Mutating an antibody Fv against the ribonuclease P protein component

Target, the ribonuclease P protein component: MKLCITSLKNQKEFELINKLGEKFYERYFILVIAKKLPKIFLESKYNTFLGIKVSRKLNKKAVVRNKIKRRIRHLMRIIVNDSNFKAIKFAIIIIPKKGFEEINFSHLQYELSKIILRNIY

Starting Fv, numbered sequentially along each chain: VH: QVQLVQSGAEVKKPGASVKVSCKGSGYNFRFPDVHWVRQAPGQRLEWIGEINPRRGRTKYNQKFKGRVTLTVDISASTAYMELSSLRSEDTAVYYCARHWYSPSSDIWGQGTLVTVSS VL: DVVMTQSPLSLPVTPGEPASISCRSSQSLRTSLGTIFLNWYLQKPGQSPQLLIYGASFRLSGVPDRFSGSGSGTDFTLKISRVEAEDVGVYYCMQDLTIPYTFGQGTKVEIK

Folding the sequences together gives this model.
Amino acid sequence: MKLCITSLKNQKEFELINKLGEKFYERYFILVIAKKLPKIFLESKYNTFLGIKVSRKLNKKAVVRNKIKRRIRHLMRIIVNDSNFKAIKFAIIIIPKKGFEEINFSHLQYELSKIILRNIY
Amino acid sequence: QVQLVQSGAEVKKPGASVKVSCKGSGYNFRFPDVHWVRQAPGQRLEWIGEINPRRGRTKYNQKFKGRVTLTVDISASTAYMELSSLRSEDTAVYYCARHWYSPSSDIWGQGTLVTVSS
Amino acid sequence: DVVMTQSPLSLPVTPGEPASISCRSSQSLRTSLGTIFLNWYLQKPGQSPQLLIYGASFRLSGVPDRFSGSGSGTDFTLKISRVEAEDVGVYYCMQDLTIPYTFGQGTKVEIK
């Protein structure tokens, strides 16, 4: 399997995408989606650049925060492997809100896929 | 309380234009998309287009090519749909609805009757 | 444009009995992810449409569990296990996979 997705590397990259991206405020998460990317991303072999911000205010337990991050990474891998997500480069930051960890996976997949499809392709 | 409140009924002659307003309250107007849908008497619902208030980006049903313009006034929390070159078949109830990305936030205005007659 | 076809167009029911509404799309509404872009709306007399079911089978919060949606690809069904008086109105299926988003003709459910 060829990897199409990688993580944002550092705080500077997060700040850059947060500045450039469109924000979507949803019930269980906030998204920042940028599709006009700076040169450092365009030169990469990856097509999707993922940031995940799970604050300690959301949940103080690191085990829970890490579980949320794994869930988001899994969702994004499924979504970007869809044949509808072609060679368009984009960056996305996902900021889960209260209740995210309790939500049905198919519901989250539906909402996230729909926003990405409507705003990138 | 989240709601969308639309402007009142309009009567127009063929060839005129109409501008329907849709005021959102109880939520952050900048973020959800606003969709416009119409329903002619005895007919099915018909999607007109959508606008993202923050980005200003629009998508239109090609059927209305060149006749419909969607706009927003963020400071007034109001979306507008303007339909020009009106014909009698444009007689319908026009609805605004808050976007489809998150079904749990799907809210509709009360509808605006636009009547086009000679 | 994706054509949405409903049947029946008129559905008189006896209170307490089941009802079933069929919807067919002219192309698949299912993505390779398994996400299905099929929705069901109810328009009660004198009211704006309201969403009942999204993604073919997910009930919106607050919608009674007597409503259920099913289907795949191009064929979809809305079932009401036990019709109540407040369920009367016109039911529409709707696809939101591709623009223009399109609705079925509607199915008028009424008490006989």
């Amino acid at each position: 399997m060829k990897l199409c997705i990688t993580s944002l590397k550092n705080q500077k990259e997060f700040e850059l995408i947060n500045k450039l991206g469109e924000k979507f405020y949803e019930r269980y998460f906030i998204l920042v989606i940028a599709k006009k990317l700076p040169k450092i991303f365009l030169e990469s072999k990856y097509n999707t650049f993922l940031g995940i911000k799970v604050s300690r205010k959301l949940n103080k337990k690191a085990v829970v925060r890490n579980k949320i991050k794994r869930r988001i990474r899994h969702l994004m891998r499924i979504i970007v492997n869809d044949s509808n997500f072609k060679a368009i480069k984009f960056a996305i930051i996902i900021i889960p809100k209260k209740g995210f960890e309790e939500i049905n996976f198919s519901h989250l997949q539906y909402e996230l896929s729909k926003i990405i499809l409507r705003n990138i392709y | 309380q989240v709601q969308l409140v639309q402007s009142g009924a309009e009567v127009k002659k063929p060839g005129a234009s109409v501008k329907v307003s849709c005021k959102g309250s109880g939520y952050n107007f900048r973020f959800p998309d606003v969709h416009w849908v119409r329903q002619a008497p005895g007919q099915r619902l018909e999607w007109i287009g959508e606008i993202n208030p923050r980005r200003g980006r629009t998508k239109y049903n090609q059927k209305f090519k060149g006749r419909v313009t969607l706009t927003v006034d963020i400071s007034a929390s109001t979306a507008y749909m303007e339909l020009s070159s009106l014909r009698s078949e444009d007689t319908a109830v026009y609805y605004c609805a808050r976007h489809w990305y998150s079904p749990s936030s799907d809210i509709w205005g009360q509808g605006t009757l636009v009547t086009v007659s000679s | 444009d994706v054509v949405m076809t409903q049947s029946p167009l008129s559905l008189p029911v006896t209170p307490g009995e089941p009802a079933s509404i069929s919807c067919r799309s002219s192309q698949s509404l299912r993505t390779s992810l398994g996400t299905i872009f099929l929705n069901w709306y109810l328009q009660k007399p004198g009211q704006s449409p309201q969403l009942l079911i999204y993604g073919a089978s997910f009930r919106l919060s607050g919608v009674p569990d007597r409503f259920s949606g099913s289907g795949s690809g191009t064929d979809f069904t809305l079932k009401i296990s036990r019709v109540e008086a407040e369920d009367v109105g016109v039911y529409y299926c709707m696809q939101d996979l591709t623009i223009p988003y399109t609705f079925g003709q509607g199915t008028k459910v009424e008490i006989k």

All structures and binding changes described here are computed predictions, not experimental observations.

Mutant 1. The starting Fv, our first parent, receives VH Phe31Leu + VH Tyr101Ser + VL Asp96Gly. The phenylalanine rests on target Tyr25. The tyrosine lies against target Lys114, Ile115 and Arg118 and hydrogen-bonds to Asn119, while the aspartate forms salt bridges with target Lys114 and Arg118. Together the mutations are predicted to weaken binding. No reliable pose emerges, but losing both an aromatic ring and a negative charge beside these basic residues is a plausible cause.

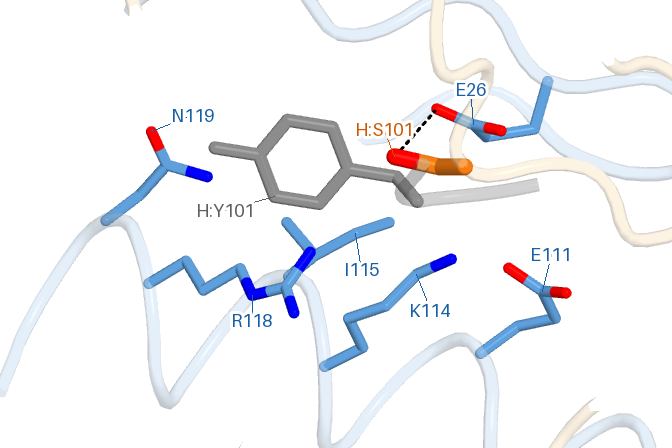
VH Tyr101Ser, old side chain gray and new orange, with target residues including Lys114, Ile115 and Arg118 in blue. Throughout, dashed lines are the polar contacts of just the one model drawn; the text goes by what most predictions agree on, which may be fewer bonds.

Mutant 2. VH Phe31Leu + VH Tyr101Asn replaces the same two rings, on target Tyr25 and the Lys114 helix. This mutant is expected to bind about as well as the parent, which stays. Leucine still meets Tyr25, and asparagine touches target Lys114 and hydrogen-bonds to Arg118, perhaps making up for the lost packing.

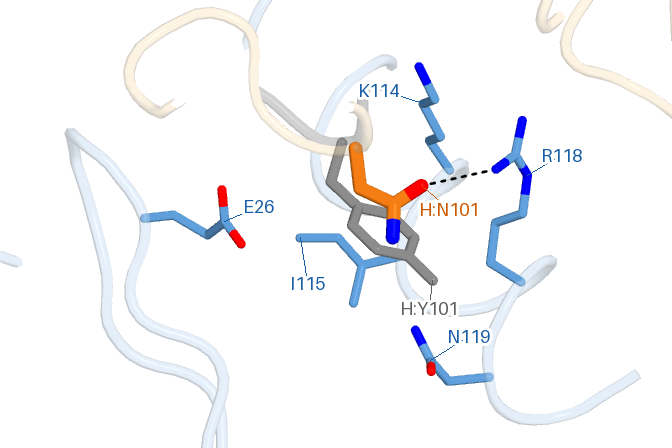
VH Tyr101Asn with target Lys114, Ile115, Arg118 and Asn119.

Mutant 3. VH Phe31Met alone changes the residue on target Tyr25. The prediction is no appreciable effect, and the parent stays. Methionine keeps the contact while a few others shift elsewhere, suggesting that an aromatic ring is dispensable here.

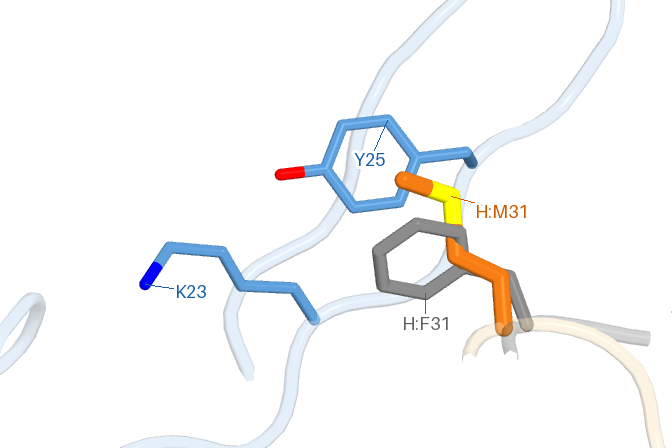
VH Phe31Met with target Lys23 and Tyr25.

Mutant 4. VH Phe31Asn swaps that ring on target Tyr25 for a small amide. In this Fv the mutation improves predicted binding, and the mutant becomes the parent. Asparagine also lies against Tyr25, and VL Tyr54 loses its packing with target His107. These contacts do not explain the gain.

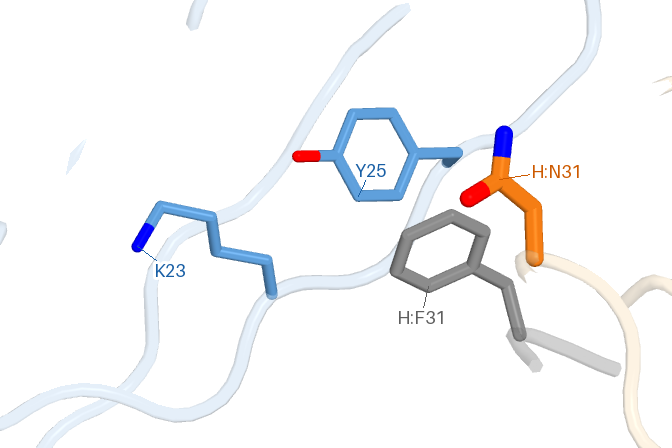
VH Phe31Asn with target Lys23 and Tyr25.

Mutant 5. VH Arg55His + VH Trp100Arg + VH Tyr101Leu alters an arginine on target Glu22, a tryptophan on target Glu26, and the tyrosine that now spans target Phe24, Glu26 and the Lys114 helix. The combination weakens modelled binding and is dropped. Histidine hydrogen-bonds to Glu22, but the new arginine only grazes target Glu26 and Arg27. Leucine keeps target Lys114 and Ile115 while losing the rest, including Arg118 and Asn119. Thinner CDR-H3 contact may account for the decline.

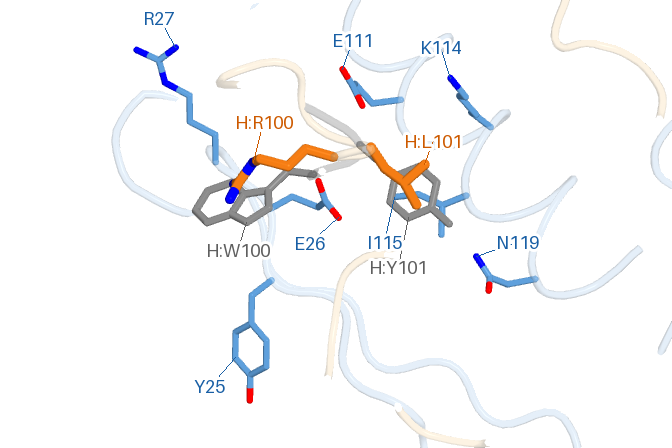
VH Trp100Arg + VH Tyr101Leu with target Glu26, Arg27, Lys114 and Ile115.

Mutant 6. VH Arg57Tyr + VL Phe58Leu replaces an arginine paired with target Glu22 but close to target Lys35, and a ring on target Ser106 and His107. The mutant is predicted to bind much like the parent, which is retained. Tyrosine finds no lasting partner, whereas leucine adds target Tyr110 and VL Tyr54 packs against His107 again. Extra packing and less charge repulsion may offset the lost salt bridge.

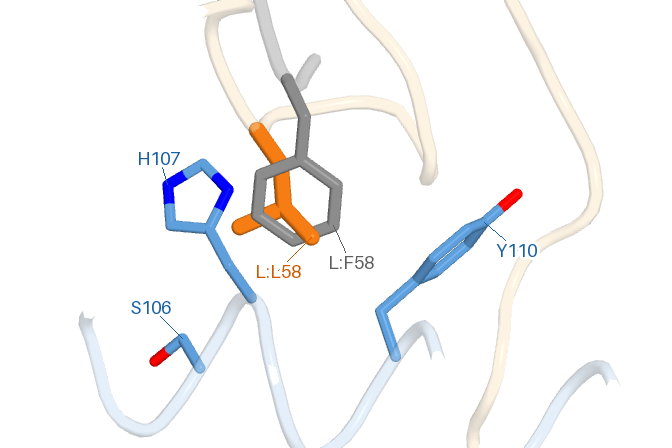
VL Phe58Leu with target Ser106, His107 and Tyr110.

Mutant 7. VH Trp100Asp + VL Asp96Gln changes the tryptophan on target Glu26 and the aspartate bridging target Lys114 and Arg118. The computed effect is strongly unfavorable, so the parent stays. With no dependable pose, we can only reason from chemistry: glutamine cannot form those salt bridges, and the new aspartate may repel Glu26.

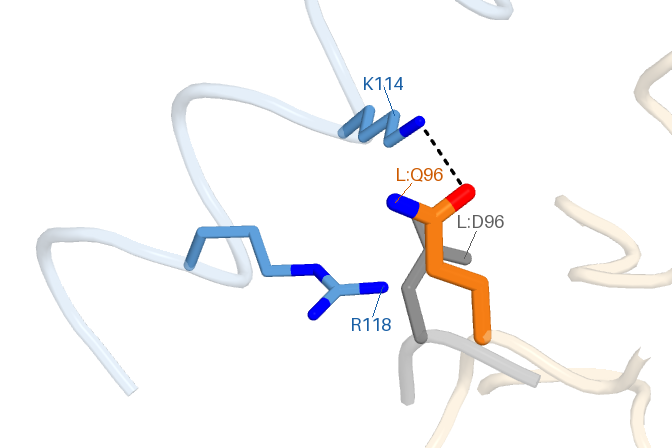
VL Asp96Gln with target Lys114 and Arg118.

Mutant 8. VH Lys59His + VL Thr35Val changes a lysine that brushes target Arg118 and a threonine on target Tyr110. Introduced together, they have essentially no effect on predicted binding and are not kept. Histidine makes no stable contact. Valine, similar in shape to threonine, keeps Tyr110 and adds target Gln109. This and some added packing nearby apparently bring no net benefit.

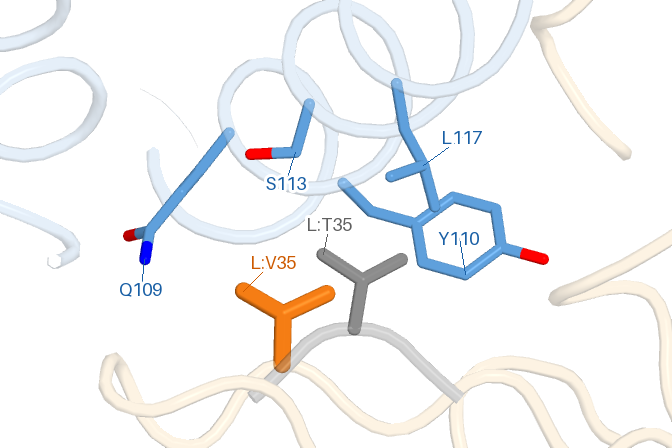
VL Thr35Val with target Gln109, Tyr110, Ser113 and Leu117.

Mutant 9. VH Ser105Asp + VL Phe58Leu replaces a serine scarcely reaching target Arg27 and the ring on target Ser106 and His107. The pair strengthens predicted binding and is carried forward. Aspartate forms a salt bridge with Arg27, leucine again adds target Tyr110, and VL Tyr54 regains its packing on His107. The new charge pair is a plausible reason, since the leucine also appears in neutral mutant 6, but neither mutation is tested alone.

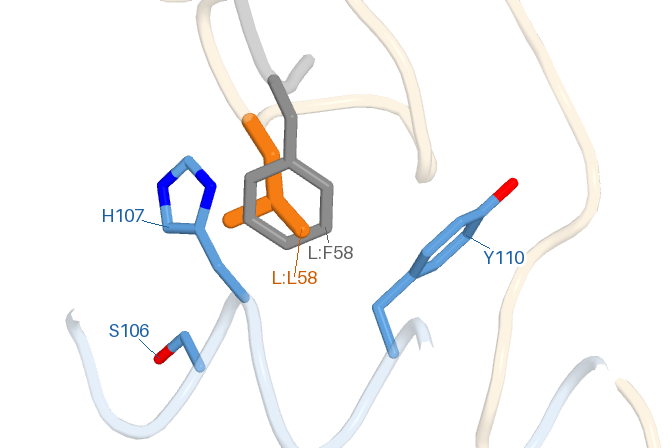
VL Phe58Leu with target Ser106, His107 and Tyr110.

Mutant 10. VH Pro103Leu enlarges a CDR-H3 residue that skims target Tyr110. The mutant is expected to bind about as avidly as the parent and is set aside. Leucine reaches target His107 and Glu111, but VL Leu33 loses target Phe85 and VL Tyr101 stops packing against target Arg118, so gains and losses may cancel.

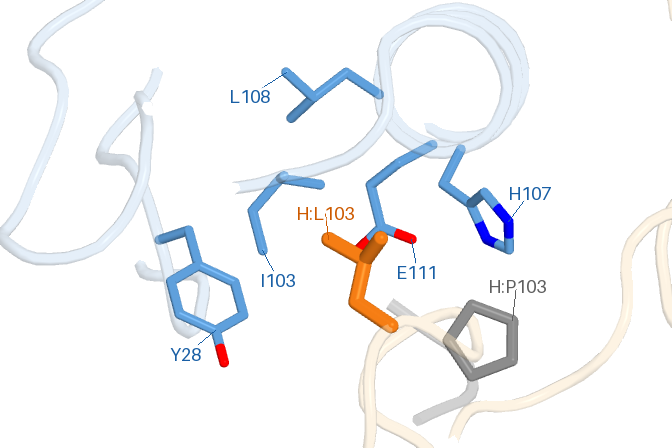
VH Pro103Leu, with the old binder overlaid on the new pose, near target His107, Leu108 and Glu111.

Mutant 11. VH Tyr101Ser + VL Ser32Asn changes the tyrosine between target Glu26 and the Lys114 helix, and a serine whose backbone bonds to that of target Asn84. The predicted effect is unfavorable, and the parent stays. The new asparagine rests on Asn84. The new serine hydrogen-bonds to Glu26 and touches target Glu111 and Ile115, but gives up Lys114, Arg118 and Asn119. Reaching Arg118 may matter at VH 101: tyrosine and the tolerated asparagine do so, whereas serine and leucine do not.

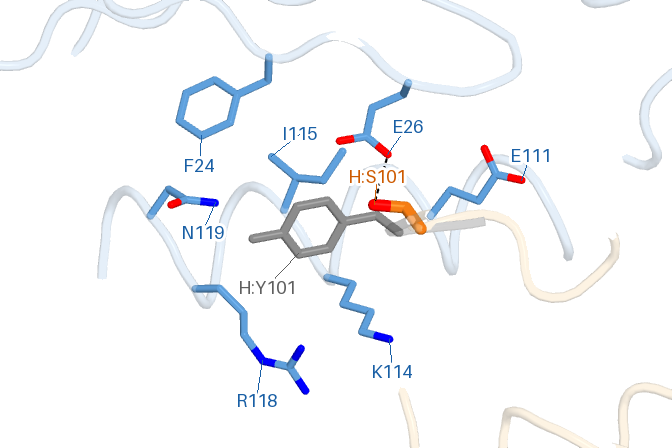
VH Tyr101Ser with target Glu26, Glu111, Ile115 and Arg118.

Mutant 12. VL Asn39Trp replaces a CDR-L1 residue in marginal contact with target Tyr110. Placed in the parent, it impairs computed binding and is discarded. Tryptophan gains a hydrogen bond to Tyr110, so the contacts leave the loss unexplained, though its bulk may be hard to accommodate.

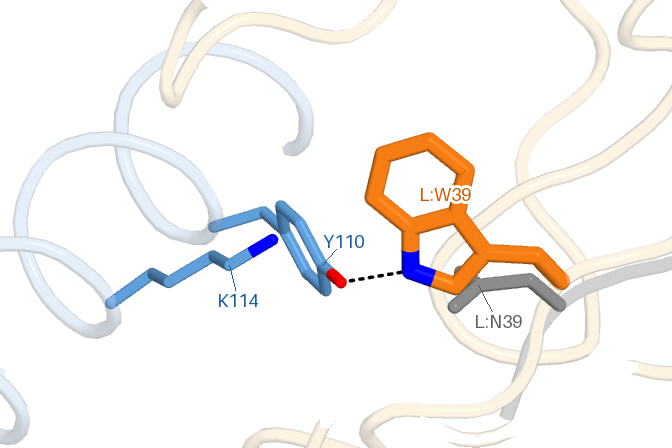
VL Asn39Trp with target Tyr110 and Lys114.

Mutant 13. In VH Ser104Glu + VL Thr31Phe + VL Leu33Lys, the outgoing serine hydrogen-bonds to target Arg27 and the threonine touches target Leu117. The leucine covers a largely hydrophobic target patch of Ile79, Ser83, Phe85, Ser113, Ile116 and Leu117. The trio is predicted to strengthen binding and gives the new parent. Phenylalanine takes over much of the patch, meeting target Ile79, Phe85, Ser113, Leu117 and Tyr121. Lysine bonds to target Gln109 through its own backbone, and glutamate only skirts target Arg27 and His107. Nearby, VL Arg30 gains a salt bridge to target Asp82 and VL Thr35 a hydrogen bond to Gln109, while VH Asn31 leaves target Tyr25 and VH Tyr101 leaves target Glu26. The reorganized CDR-L1 contacts probably outweigh the losses, although no single mutation can be credited.

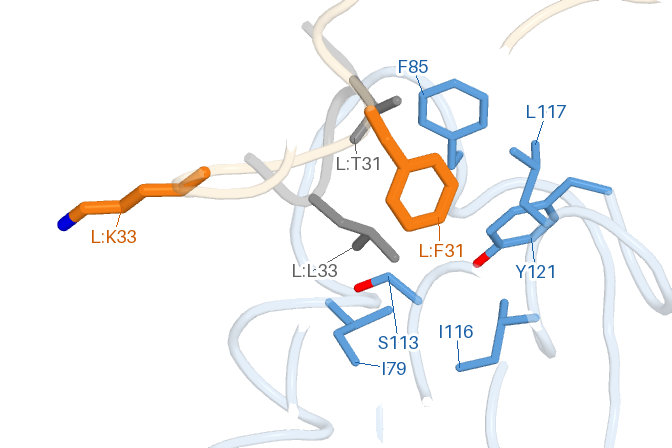
VL Thr31Phe + VL Leu33Lys, with the old binder overlaid on the new pose, near target Ile79, Phe85, Leu117 and Tyr121.

Mutant 14. VL Thr35Val + VL Leu97Tyr changes a threonine that bonds to target Gln109 and touches Tyr110 and Ser113, and a leucine on target Leu117. The mutant is expected to bind about as well as the parent, which stays. Valine sits against Gln109 and Ser113 without the hydrogen bond, while tyrosine keeps Leu117 and adds target Phe85, possibly an even trade.

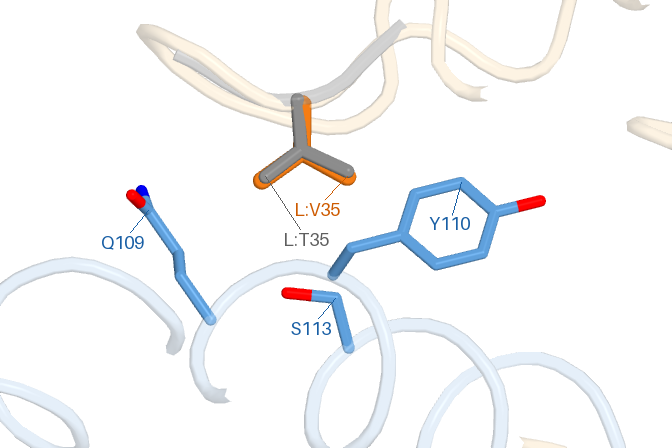
VL Thr35Val with target Gln109, Tyr110 and Ser113.

The best design overall is mutant 13, carrying VH Phe31Asn + VH Ser104Glu + VH Ser105Asp + VL Thr31Phe + VL Leu33Lys + VL Phe58Leu. It is predicted to bind far better than the starting Fv, with moderate confidence in the modelled interface.

Final sequence: VH: QVQLVQSGAEVKKPGASVKVSCKGSGYNFRNPDVHWVRQAPGQRLEWIGEINPRRGRTKYNQKFKGRVTLTVDISASTAYMELSSLRSEDTAVYYCARHWYSPEDDIWGQGTLVTVSS VL: DVVMTQSPLSLPVTPGEPASISCRSSQSLRFSKGTIFLNWYLQKPGQSPQLLIYGASLRLSGVPDRFSGSGSGTDFTLKISRVEAEDVGVYYCMQDLTIPYTFGQGTKVEIK

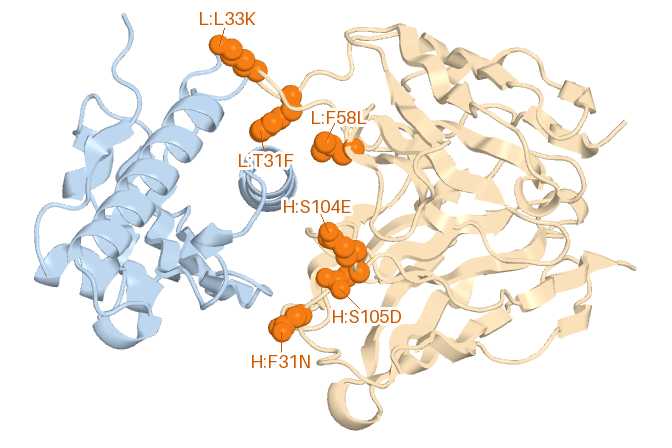
The final complex, target pale blue and binder pale orange, with side chains that differ from the start as orange spheres.

Against this target, the predictions favor a binder that follows the helix from Ser106 to Asn119 and matches its changing chemistry. At the basic end, they favor acidic VL Asp96 between target Lys114 and Arg118, supported by VL Tyr101 and by a VH 101 side chain that reaches Arg118. Both mutants lacking that aspartate fare worse, though each carries other changes. The hydrophobic patch around target Ile79, Phe85 and Leu117 suits a large nonpolar side chain, here VL Phe31, while VL Phe37 and VL Tyr54 cover target Tyr110.

Beside the helix, the favored design pairs VH Asp105 with target Arg27, VL Arg30 with target Asp82, and VH Arg55 and VH Arg57 with target Glu22, although VH Arg57 appears replaceable. It keeps VH Trp100 on target Glu26, and at VH 31 asparagine is preferred to phenylalanine or methionine. The predictions argue against tryptophan at VL 39 and, from combined mutations only, against a charge at VH 100 or serine or leucine at VH 101. Simply adding nonpolar contacts, as at VH 103, brings no predicted gain.